# Side-chain swaps in a minibinder against a glycosyltransferase

The target is a glycosyltransferase family 2 protein from Bacillales.

Target sequence: MKVSVITAVFNGEAYIQEAIDSILGQTYTDLEYIIVNDGSTDKTREILDRIQDPRVKVIHLPENQGAARCMNLAASHATGEWIAVQDADDISLPRRLELQVEHIRKNPKLVLVGSKIDCISGDEGGN

Starting binder sequence: RRSRSEGVALLIRRLGGTSLEEQAERAARSAEGISDPEDLEAVLRRLRRFLRRYGLPDEPVSARARSVRQ

Computed backbone of the complex, before any changes:
């Protein structure tokens, strides 16, 4: 079951590498990762251009168009059965997708898998 | 940089359409197979939060969420 992870980023040089590492390091490996660079003016483009994982597709926009348009552009390239949202400034725990896919397989009528699994991992009221 | 409990770990089943707001609306309609009003309300609330987080159009989902609460 292929999962399409999507991220929109604008001026993310301080955090985008860790977000990328957290998705490419997932224990669930049947994924594609679509990243839209929303016309960043910092080192974000250079960071994205160094990615050497064949599961990654990077789309660079020439100027900022906003998160909604970038997320929809990323989604339009998705081919997986499920779209997983990854904020550019966030880190996914290593088993995020494995556990979410396990939940999907146990509950085949689901249309949405939410943050319940992350809450069990103890991220309460923080960043 | 931490995983957020409600927004950042979301997976949406790809049900067709060309936009995330259209896919969210289709997910909301598909969830109508859930007979429990509490479960449907929870799905609609999560979809609305996701759409608003990214500035995506949310009115079809928001309208349905209001209708279920009545």
């Amino acid at each position: 079951m292929k999962v399409s992870v999507i991220t929109a980023v604008f001026n993310g040089e301080a955090y985008i590498q860790e977000a990328i590492d957290s998705i490419l390091g997932q224990t669930y490996t049947d994924l594609e990762y679509i990243i839209v660079n929303d016309g960043s003016t910092d080192k974000t483009r250079e960071i994205l251009d160094r990615i050497q994982d064949p599961r990654v597709k990077v789309i660079h926009l020439p100027e900022n168009q906003g998160a909604a348009r970038c997320m929809n552009l990323a989604a339009s390239h998705a081919t997986g059965e499920w779209i997983a949202v990854q904020d550019a400034d966030d880190i996914s725990l290593p088993r995020r997708l494995e556990l979410q896919v396990e939940h999907i397989r146990k509950n085949p009528k689901l249309v949405l898998v939410g943050s319940k699994i992350d809450c069990i991992s103890g991220d309460e009221g923080g960043n | 940089r931490r995983s957020r409990s409600e927004g950042v770990a979301l997976l949406i089943r790809r049900l067709g359409g060309t936009s995330l707001e259209e896919q969210a609306e289709r997910a909301a309609r598909s969830a109508e197979g859930i007979s429990d009003p509490e479960d449907l309300e929870a799905v609609l609330r999560r979809l609305r939060r996701f759409l608003r987080r990214y500035g995506l159009p949310d009115e079809p989902v928001s309208a349905r969420a209001r209708s279920v609460r009545q």

Every structure and every effect on binding described here comes from computation, not experiment.

## R2L, V8K, R13L

Problem: Binder R2 grazes target D89 and I91, and V8 has no steady partner. Binder R13 forms a salt bridge with target E81 and lies against W82 and V111. How does the starting design, our first incumbent, take R2L, V8K and R13L?

Solution: The predicted effect is strongly negative, so the incumbent stays. No reliable pose emerges. Leucine cannot form a salt bridge, which may contribute.

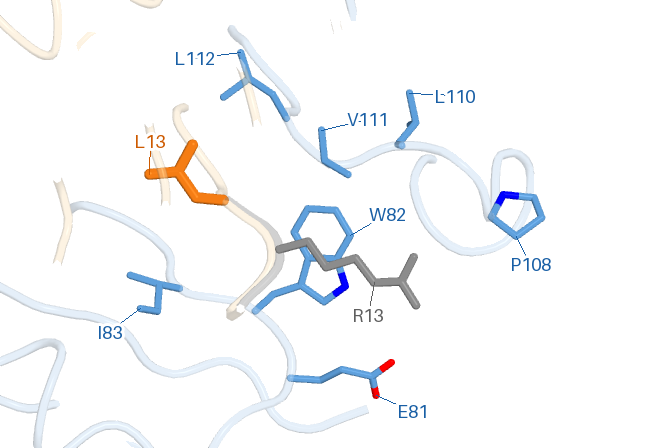
R13L near target E81, W82 and V111, with the old side chain gray, the new one orange and target residues blue. Throughout, dashed lines are the polar contacts of just the one model drawn; the text counts only contacts that most of the models share.

## R1H, E6D, R46K

Problem: Binder R1 and E6 lack steady contacts, while R46 rests on target L112. What do R1H, E6D and R46K do?

Solution: Their predicted effect is negative. The swaps are chemically mild, but the mutant's placement is too uncertain to reveal a cause.

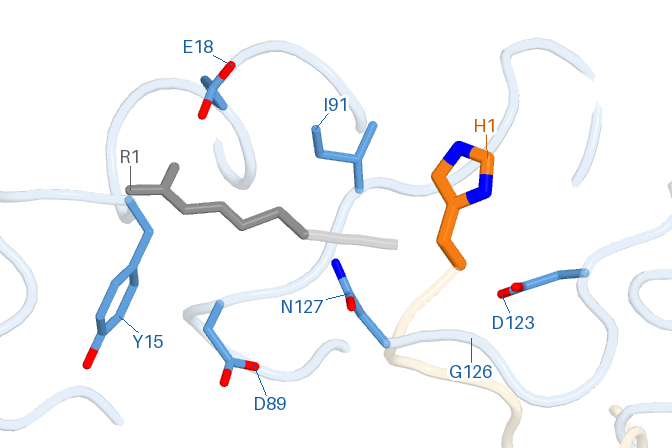
R1H, with the mutant laid onto the earlier pose, near target E18, D89 and I91.

## L10M, L11M, V43A

Problem: Binder strand residues L10 and L11 make backbone hydrogen bonds with target V85 and V113. Binder L10 and V43 touch target L112, and L11 touches W82, A84 and Q100. What follows from L10M, L11M and V43A?

Solution: The predicted effect is positive, and this mutant becomes the incumbent. Binder M11 also reaches target V3 and I104, while M10 adds packing on V85 and a backbone hydrogen bond to R96. Binder A43 only brushes target L112. Long, flexible methionine may fill this largely nonpolar surface better, though no swap is tested alone.

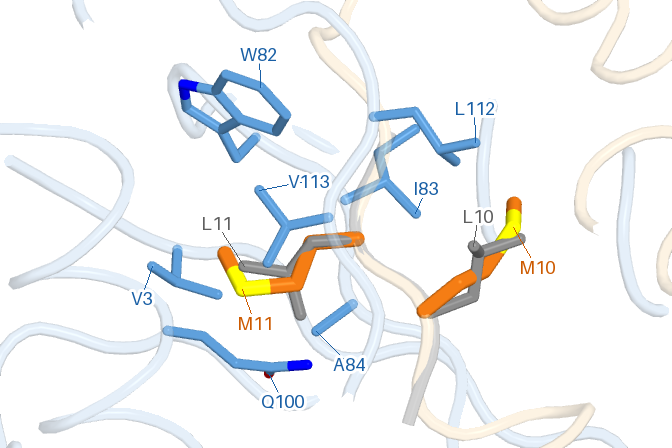
L11M and L10M among target V3, W82, A84, Q100 and L112.

## S3H, L20Y, R46Y

Problem: Binder S3 skims target D90, I91 and L93, L20 sits against M71, N72 and A75, and R46 against G114. How do S3H, L20Y and R46Y fare?

Solution: A large negative effect is predicted, with no trustworthy pose. Tyrosine may be too bulky where leucine meets the target helix.

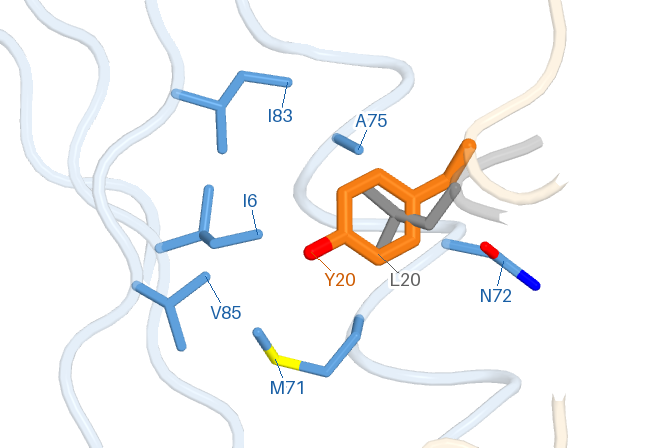
L20Y beside target M71, N72 and A75.

## S5H, M10I, M11S

Problem: The backbone of binder S5 bonds to target D90. Binder M10 covers target V85 and L112, and M11 the patch around W82. What happens with S5H, M10I and M11S?

Solution: The predicted effect is strongly negative, and the binder has no dependable placement. Small, polar serine would plausibly leave that patch unfilled.

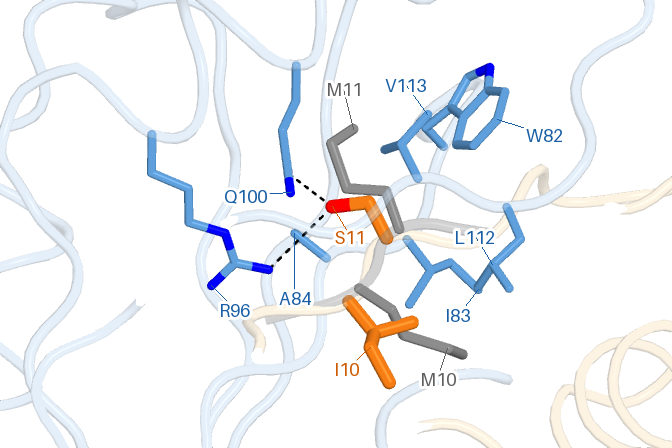
M11S and M10I near target W82, A84, Q100 and L112.

## E6P, A9R, Q23L

Problem: Binder E6 grazes target S115, Q23 grazes I83, and the backbone of A9 bonds to Q100. What comes of E6P, A9R and Q23L?

Solution: A positive effect is predicted, and the incumbent now carries these swaps. Binder R9 keeps its backbone bond, forms a salt bridge with target D90, bonds to the I91 backbone and lies along R96. Binder P6 and L23 make only glancing contact, so the charge pair is the likeliest, though unproven, contributor.

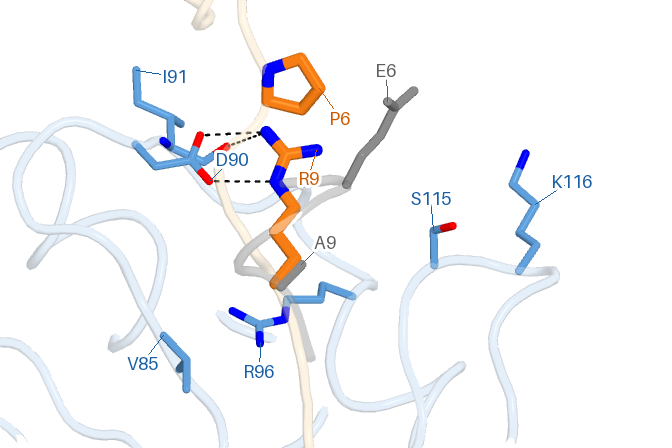
A9R and E6P near target D90, I91 and R96.

## R2E, R46N, Y54F

Problem: Binder R2 brushes target I91, and R46 now bonds to S115 and pairs with D118. Binder Y54 covers target M71 and V85 and hydrogen-bonds to D87 and the A68 backbone. What do R2E, R46N and Y54F change?

Solution: The predicted effect is negative. The pose shifts, and binder F54 keeps the packing but neither hydrogen bond. Binder N46 loses the salt bridge, and E2 has no steady partner. The missing polar links probably matter.

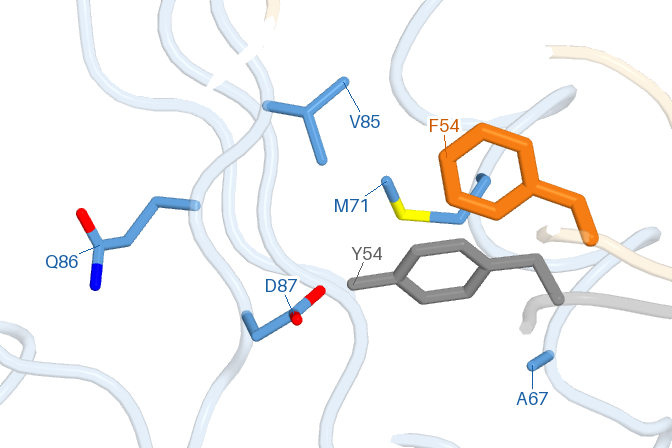
Y54F beside target M71, V85 and D87.

## S3A, A43S, Y54Q

Problem: Binder S3 has no steady contact, A43 touches target I120, and Y54 spans A68, M71, V85 and D87. How does the incumbent respond to S3A, A43S and Y54Q?

Solution: Here the predicted effect is large and negative. The binder moves, its S43 loses contact, and its Q54 packs only on target A67. With the phenylalanine mutant, this suggests that both ring and hydroxyl are useful at binder position 54.

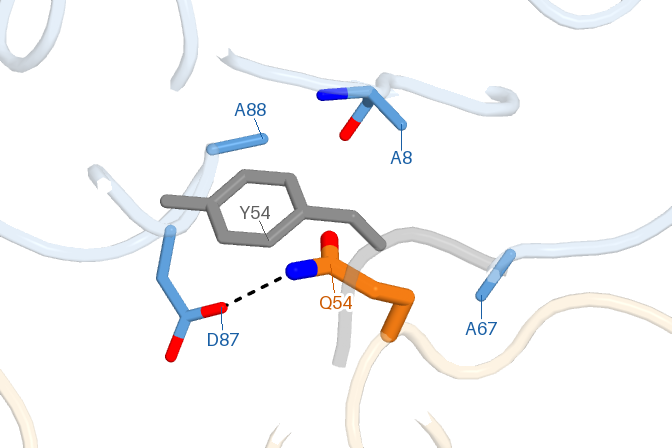
Y54Q, with the old binder laid onto the new pose, near target A67 and D87.

## S3D, I12L, D39R

Problem: Binder S3 and D39 lack steady partners, while I12 pairs with the backbone of target I83 and touches L112. What results from S3D, I12L and D39R?

Solution: The predicted effect is positive, making this the incumbent. Binder L12 keeps the backbone pairing but leaves target L112, and binder L20 gains target I83. Binder D3 stays free, and R39 just reaches target I120. These small changes do not clearly explain the gain.

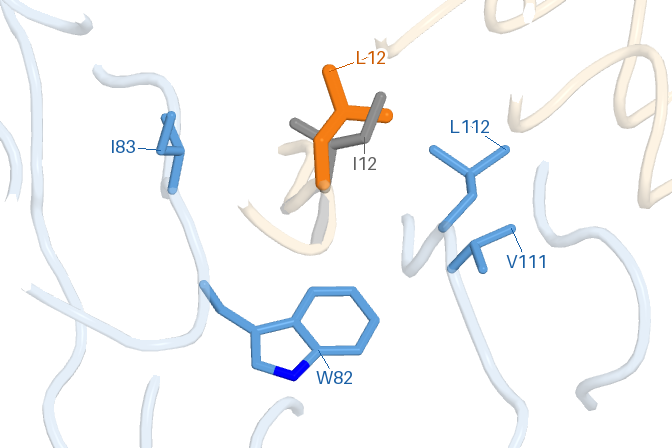
I12L near target I83 and L112.

## S30I, I34V, L56M

Problem: Binder S30 grazes target V111, I34 grazes S121, and L56 rests on A68. Where do S30I, I34V and L56M lead?

Solution: They have a strongly negative predicted effect. Binder I30 packs on target V111, M56 keeps A68, and V34 loses contact. Binder M10 drops its bond to target R96, but the contacts hardly account for so large a loss.

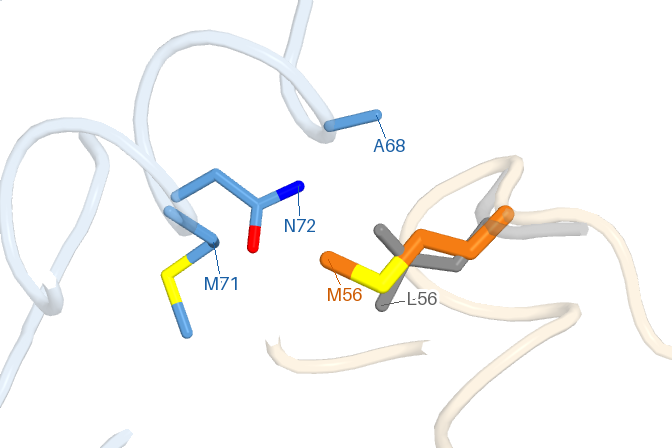
L56M beside target A68, M71 and N72.

## G7P, F50L, G55D

Problem: Binder G7 skims target D87 and D90, F50 covers V85, and G55 skims A68. What is the effect of G7P, F50L and G55D?

Solution: It is predicted to be strongly negative. The pose shifts, and although binder P7 presses on target D90, L50 misses V85 and L20 leaves N72, A75 and I83. Leucine may lack the reach of phenylalanine, and replacing glycines may strain the loops.

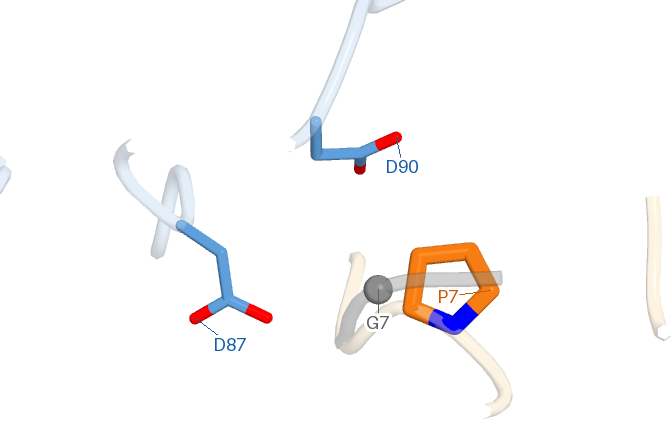
G7P next to target D87 and D90.

## E21Q, A63I, R64V

Problem: Binder E21 hydrogen-bonds to target N72, while A63 and R64 make no steady contact. What do E21Q, A63I and R64V bring?

Solution: A large negative effect is predicted. Binder Q21 keeps the bond and I63 and V64 remain free, though several contacts elsewhere fade. The cause is unclear, but β-branched residues suit helices poorly and could unsettle the binder itself.

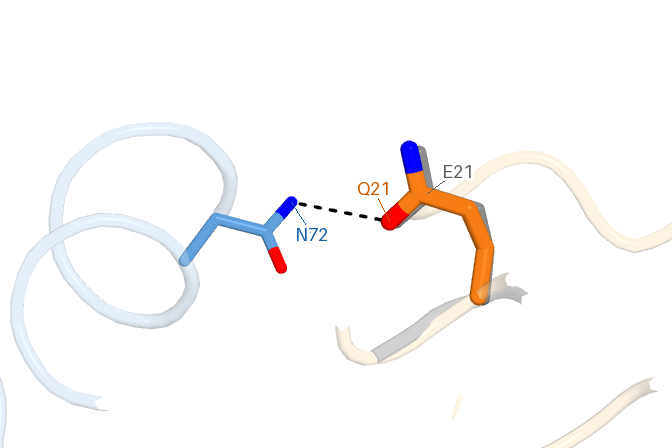
E21Q beside target N72.

## M10Y, R14Q, I34T

Problem: Binder M10 touches target L112, and I34 brushes S121. Binder R14 lies on target A78, T79 and I83 and bonds to the T79 and G80 backbone. How do M10Y, R14Q and I34T turn out?

Solution: The predicted effect is strongly negative. Binder Y10 trades target L112 for V85, T34 loses contact, and Q14 touches only E81. Glutamine seems too short to replace arginine along this target loop.

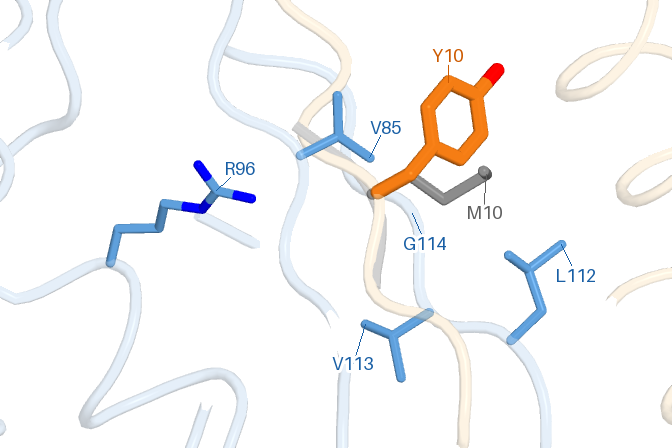
M10Y among target V85, R96 and L112.

## R13Y, E21A, R53E

Problem: Binder R13 pairs with target E81 and bonds to the P108 and L110 backbone. Binder E21 bonds to target N72, and R53 pairs with D87. What follows R13Y, E21A and R53E?

Solution: For this mutant, the predicted effect is large and negative. Binder Y13 still packs but loses those polar links, A21 lets go, and E53 puts a negative charge beside target D87. Lost salt bridges and added repulsion are the likely reasons.

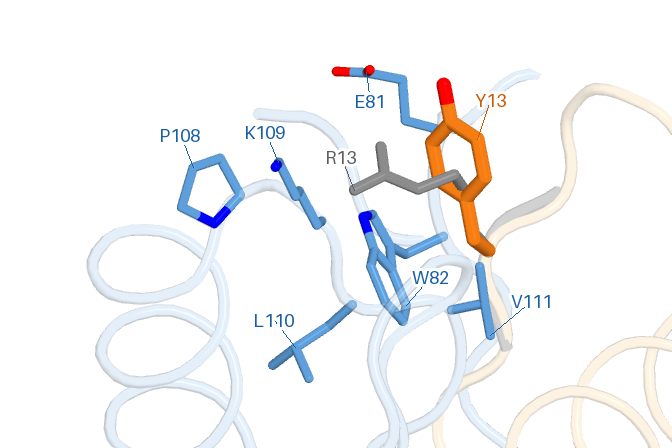
R13Y near target E81, W82, P108 and L110.

## R2K, R14Y, F50Y

Problem: Binder R2 has no steady partner, R14 follows target A78 to E81, and F50 rests on V85. What happens with R2K, R14Y and F50Y?

Solution: The predicted effect is strongly negative. Binder K2 stays free, Y14 bonds to the target A75 backbone instead of T79 and G80, and Y50 loses V85. Tyrosine apparently cannot copy arginine's loop bonds, and its hydroxyl may suit the nonpolar site at position 50 poorly.

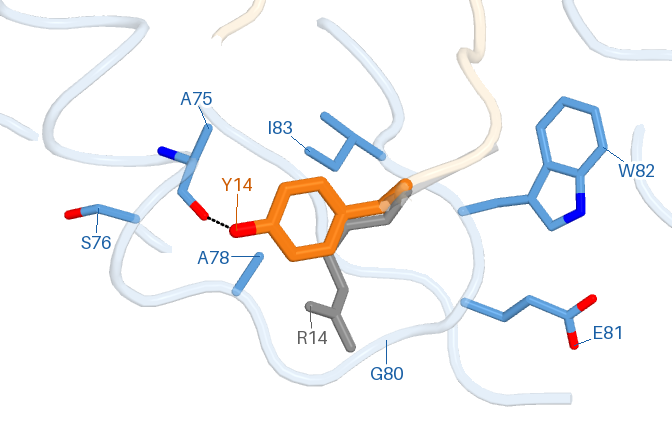
R14Y near target A75, A78, G80 and I83.

## L23F, R46I, L47E

Problem: Binder L23 grazes target I83, R46 touches G114, and L47 lies on L112. How do L23F, R46I and L47E fare?

Solution: A strongly negative effect is predicted. Binder F23 packs on target I83, displacing binder L20 from it, and I46 adds target L112 and D118. Binder E47 holds a charge against the greasy target L112, which may outweigh the extra packing.

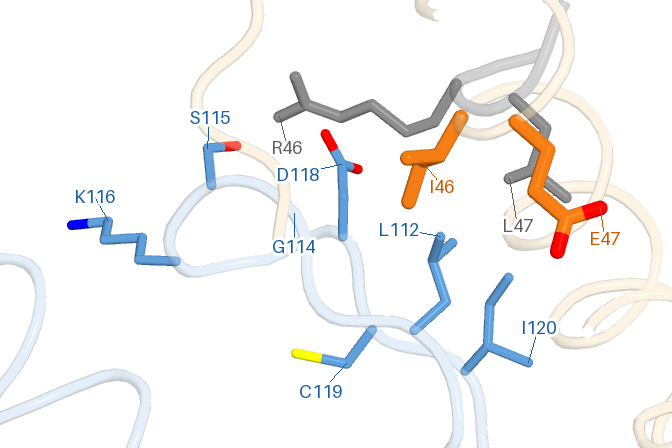
R46I and L47E near target L112, G114 and D118.

## R1V, R13A, R14P

Problem: Binder R1 is free, while R13 and R14 hold target E81 and nearby backbone. What do R1V, R13A and R14P do?

Solution: Their predicted effect is large and negative. Binder V1 brushes target E18, and A13 and P14 retain some packing, but both arginines' side-chain bonds disappear. Proline, lacking an amide hydrogen, also loses the backbone bond to target E81, probably fraying the strand pairing.

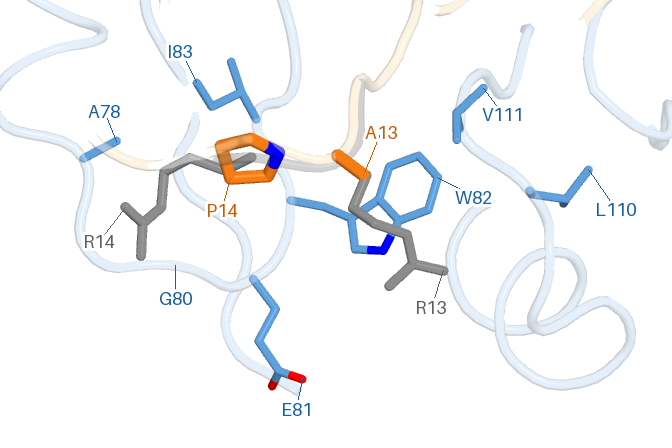
R13A and R14P near target G80, E81, W82 and V111.

## R2K, M11R, A42L

Problem: Binder R2 is free, M11 contacts target V3, W82, A84, Q100 and I104, and A42 skims D118. What comes of R2K, M11R and A42L?

Solution: The predicted effect is strongly negative. In a shifted pose, binder K2 pairs with target E18 and L42 meets I117, but R11 loses V3, Q100 and I104. Like serine, arginine is probably too polar for this patch.

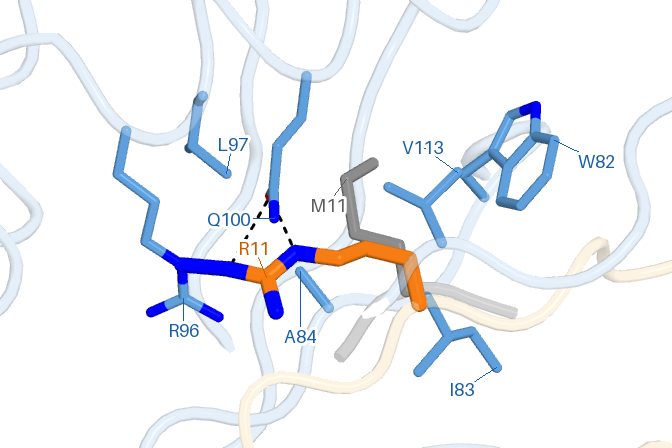
M11R near target W82, A84 and Q100.

## G7V, R45A, F50A

Problem: Binder G7 brushes target D87 and D90, R45 brushes D118, and F50 covers V85. What results from G7V, R45A and F50A?

Solution: A large negative effect is predicted. Binder A45 and A50 lose contact, V7 only grazes target D87, and neighboring binder V8 loses its backbone bond there. The missing ring and a stiffer loop may both contribute.

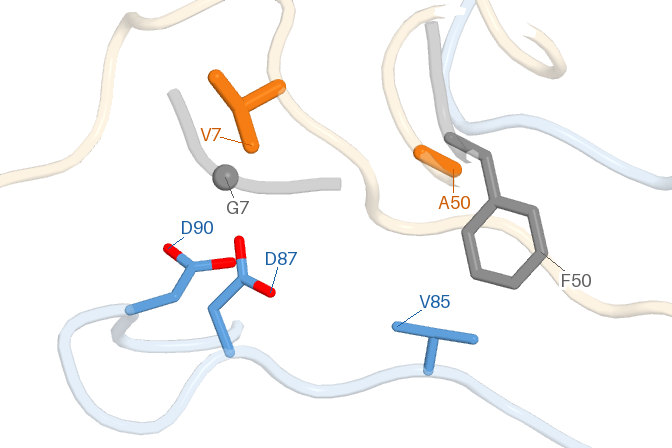
G7V and F50A near target V85, D87 and D90.

## What this target wants from a binder

The best design carries S3D, E6P, A9R, L10M, L11M, I12L, Q23L, D39R and V43A. Its interface is confidently modelled, and it is predicted to bind far better than the start.

Final binder sequence: RRDRSPGVRMMLRRLGGTSLEELAERAARSAEGISDPERLEAALRRLRRFLRRYGLPDEPVSARARSVRQ

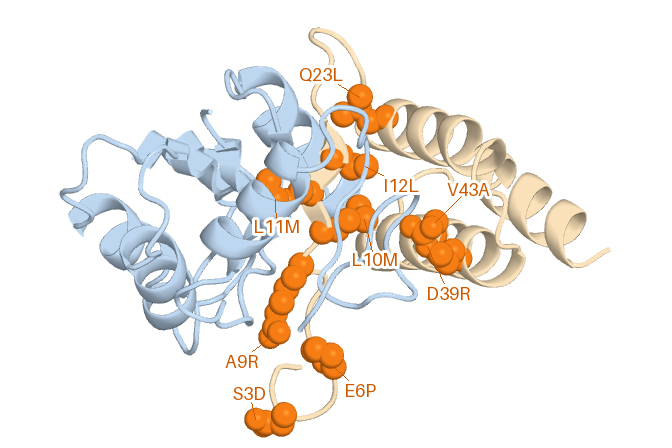
The final complex, with the target pale blue, the binder pale orange and side chains that differ from the start as orange spheres.

Because swaps come in groups, preferences at single positions are inferences. The predictions favor a binder strand at positions 10 to 13 that pairs with target I83, V85, V111 and V113. Flexible nonpolar side chains suit binder positions 10 and 11, with M11 filling the patch around target W82.

At the edges they favor arginines: binder R9 for target D90, R13 for E81, R53 for D87, and R14 for the T79 and G80 backbone. From the binder's helices, they favor L20 against target M71 and A75, L47 on L112, F50 on V85, and Y54 with its ring on M71 and a hydrogen bond to D87.

The predictions disfavor polar side chains at binder position 11, negative charge at 47 or 53, proline at 14, and replacing the edge arginines or the aromatic residues at 50 and 54.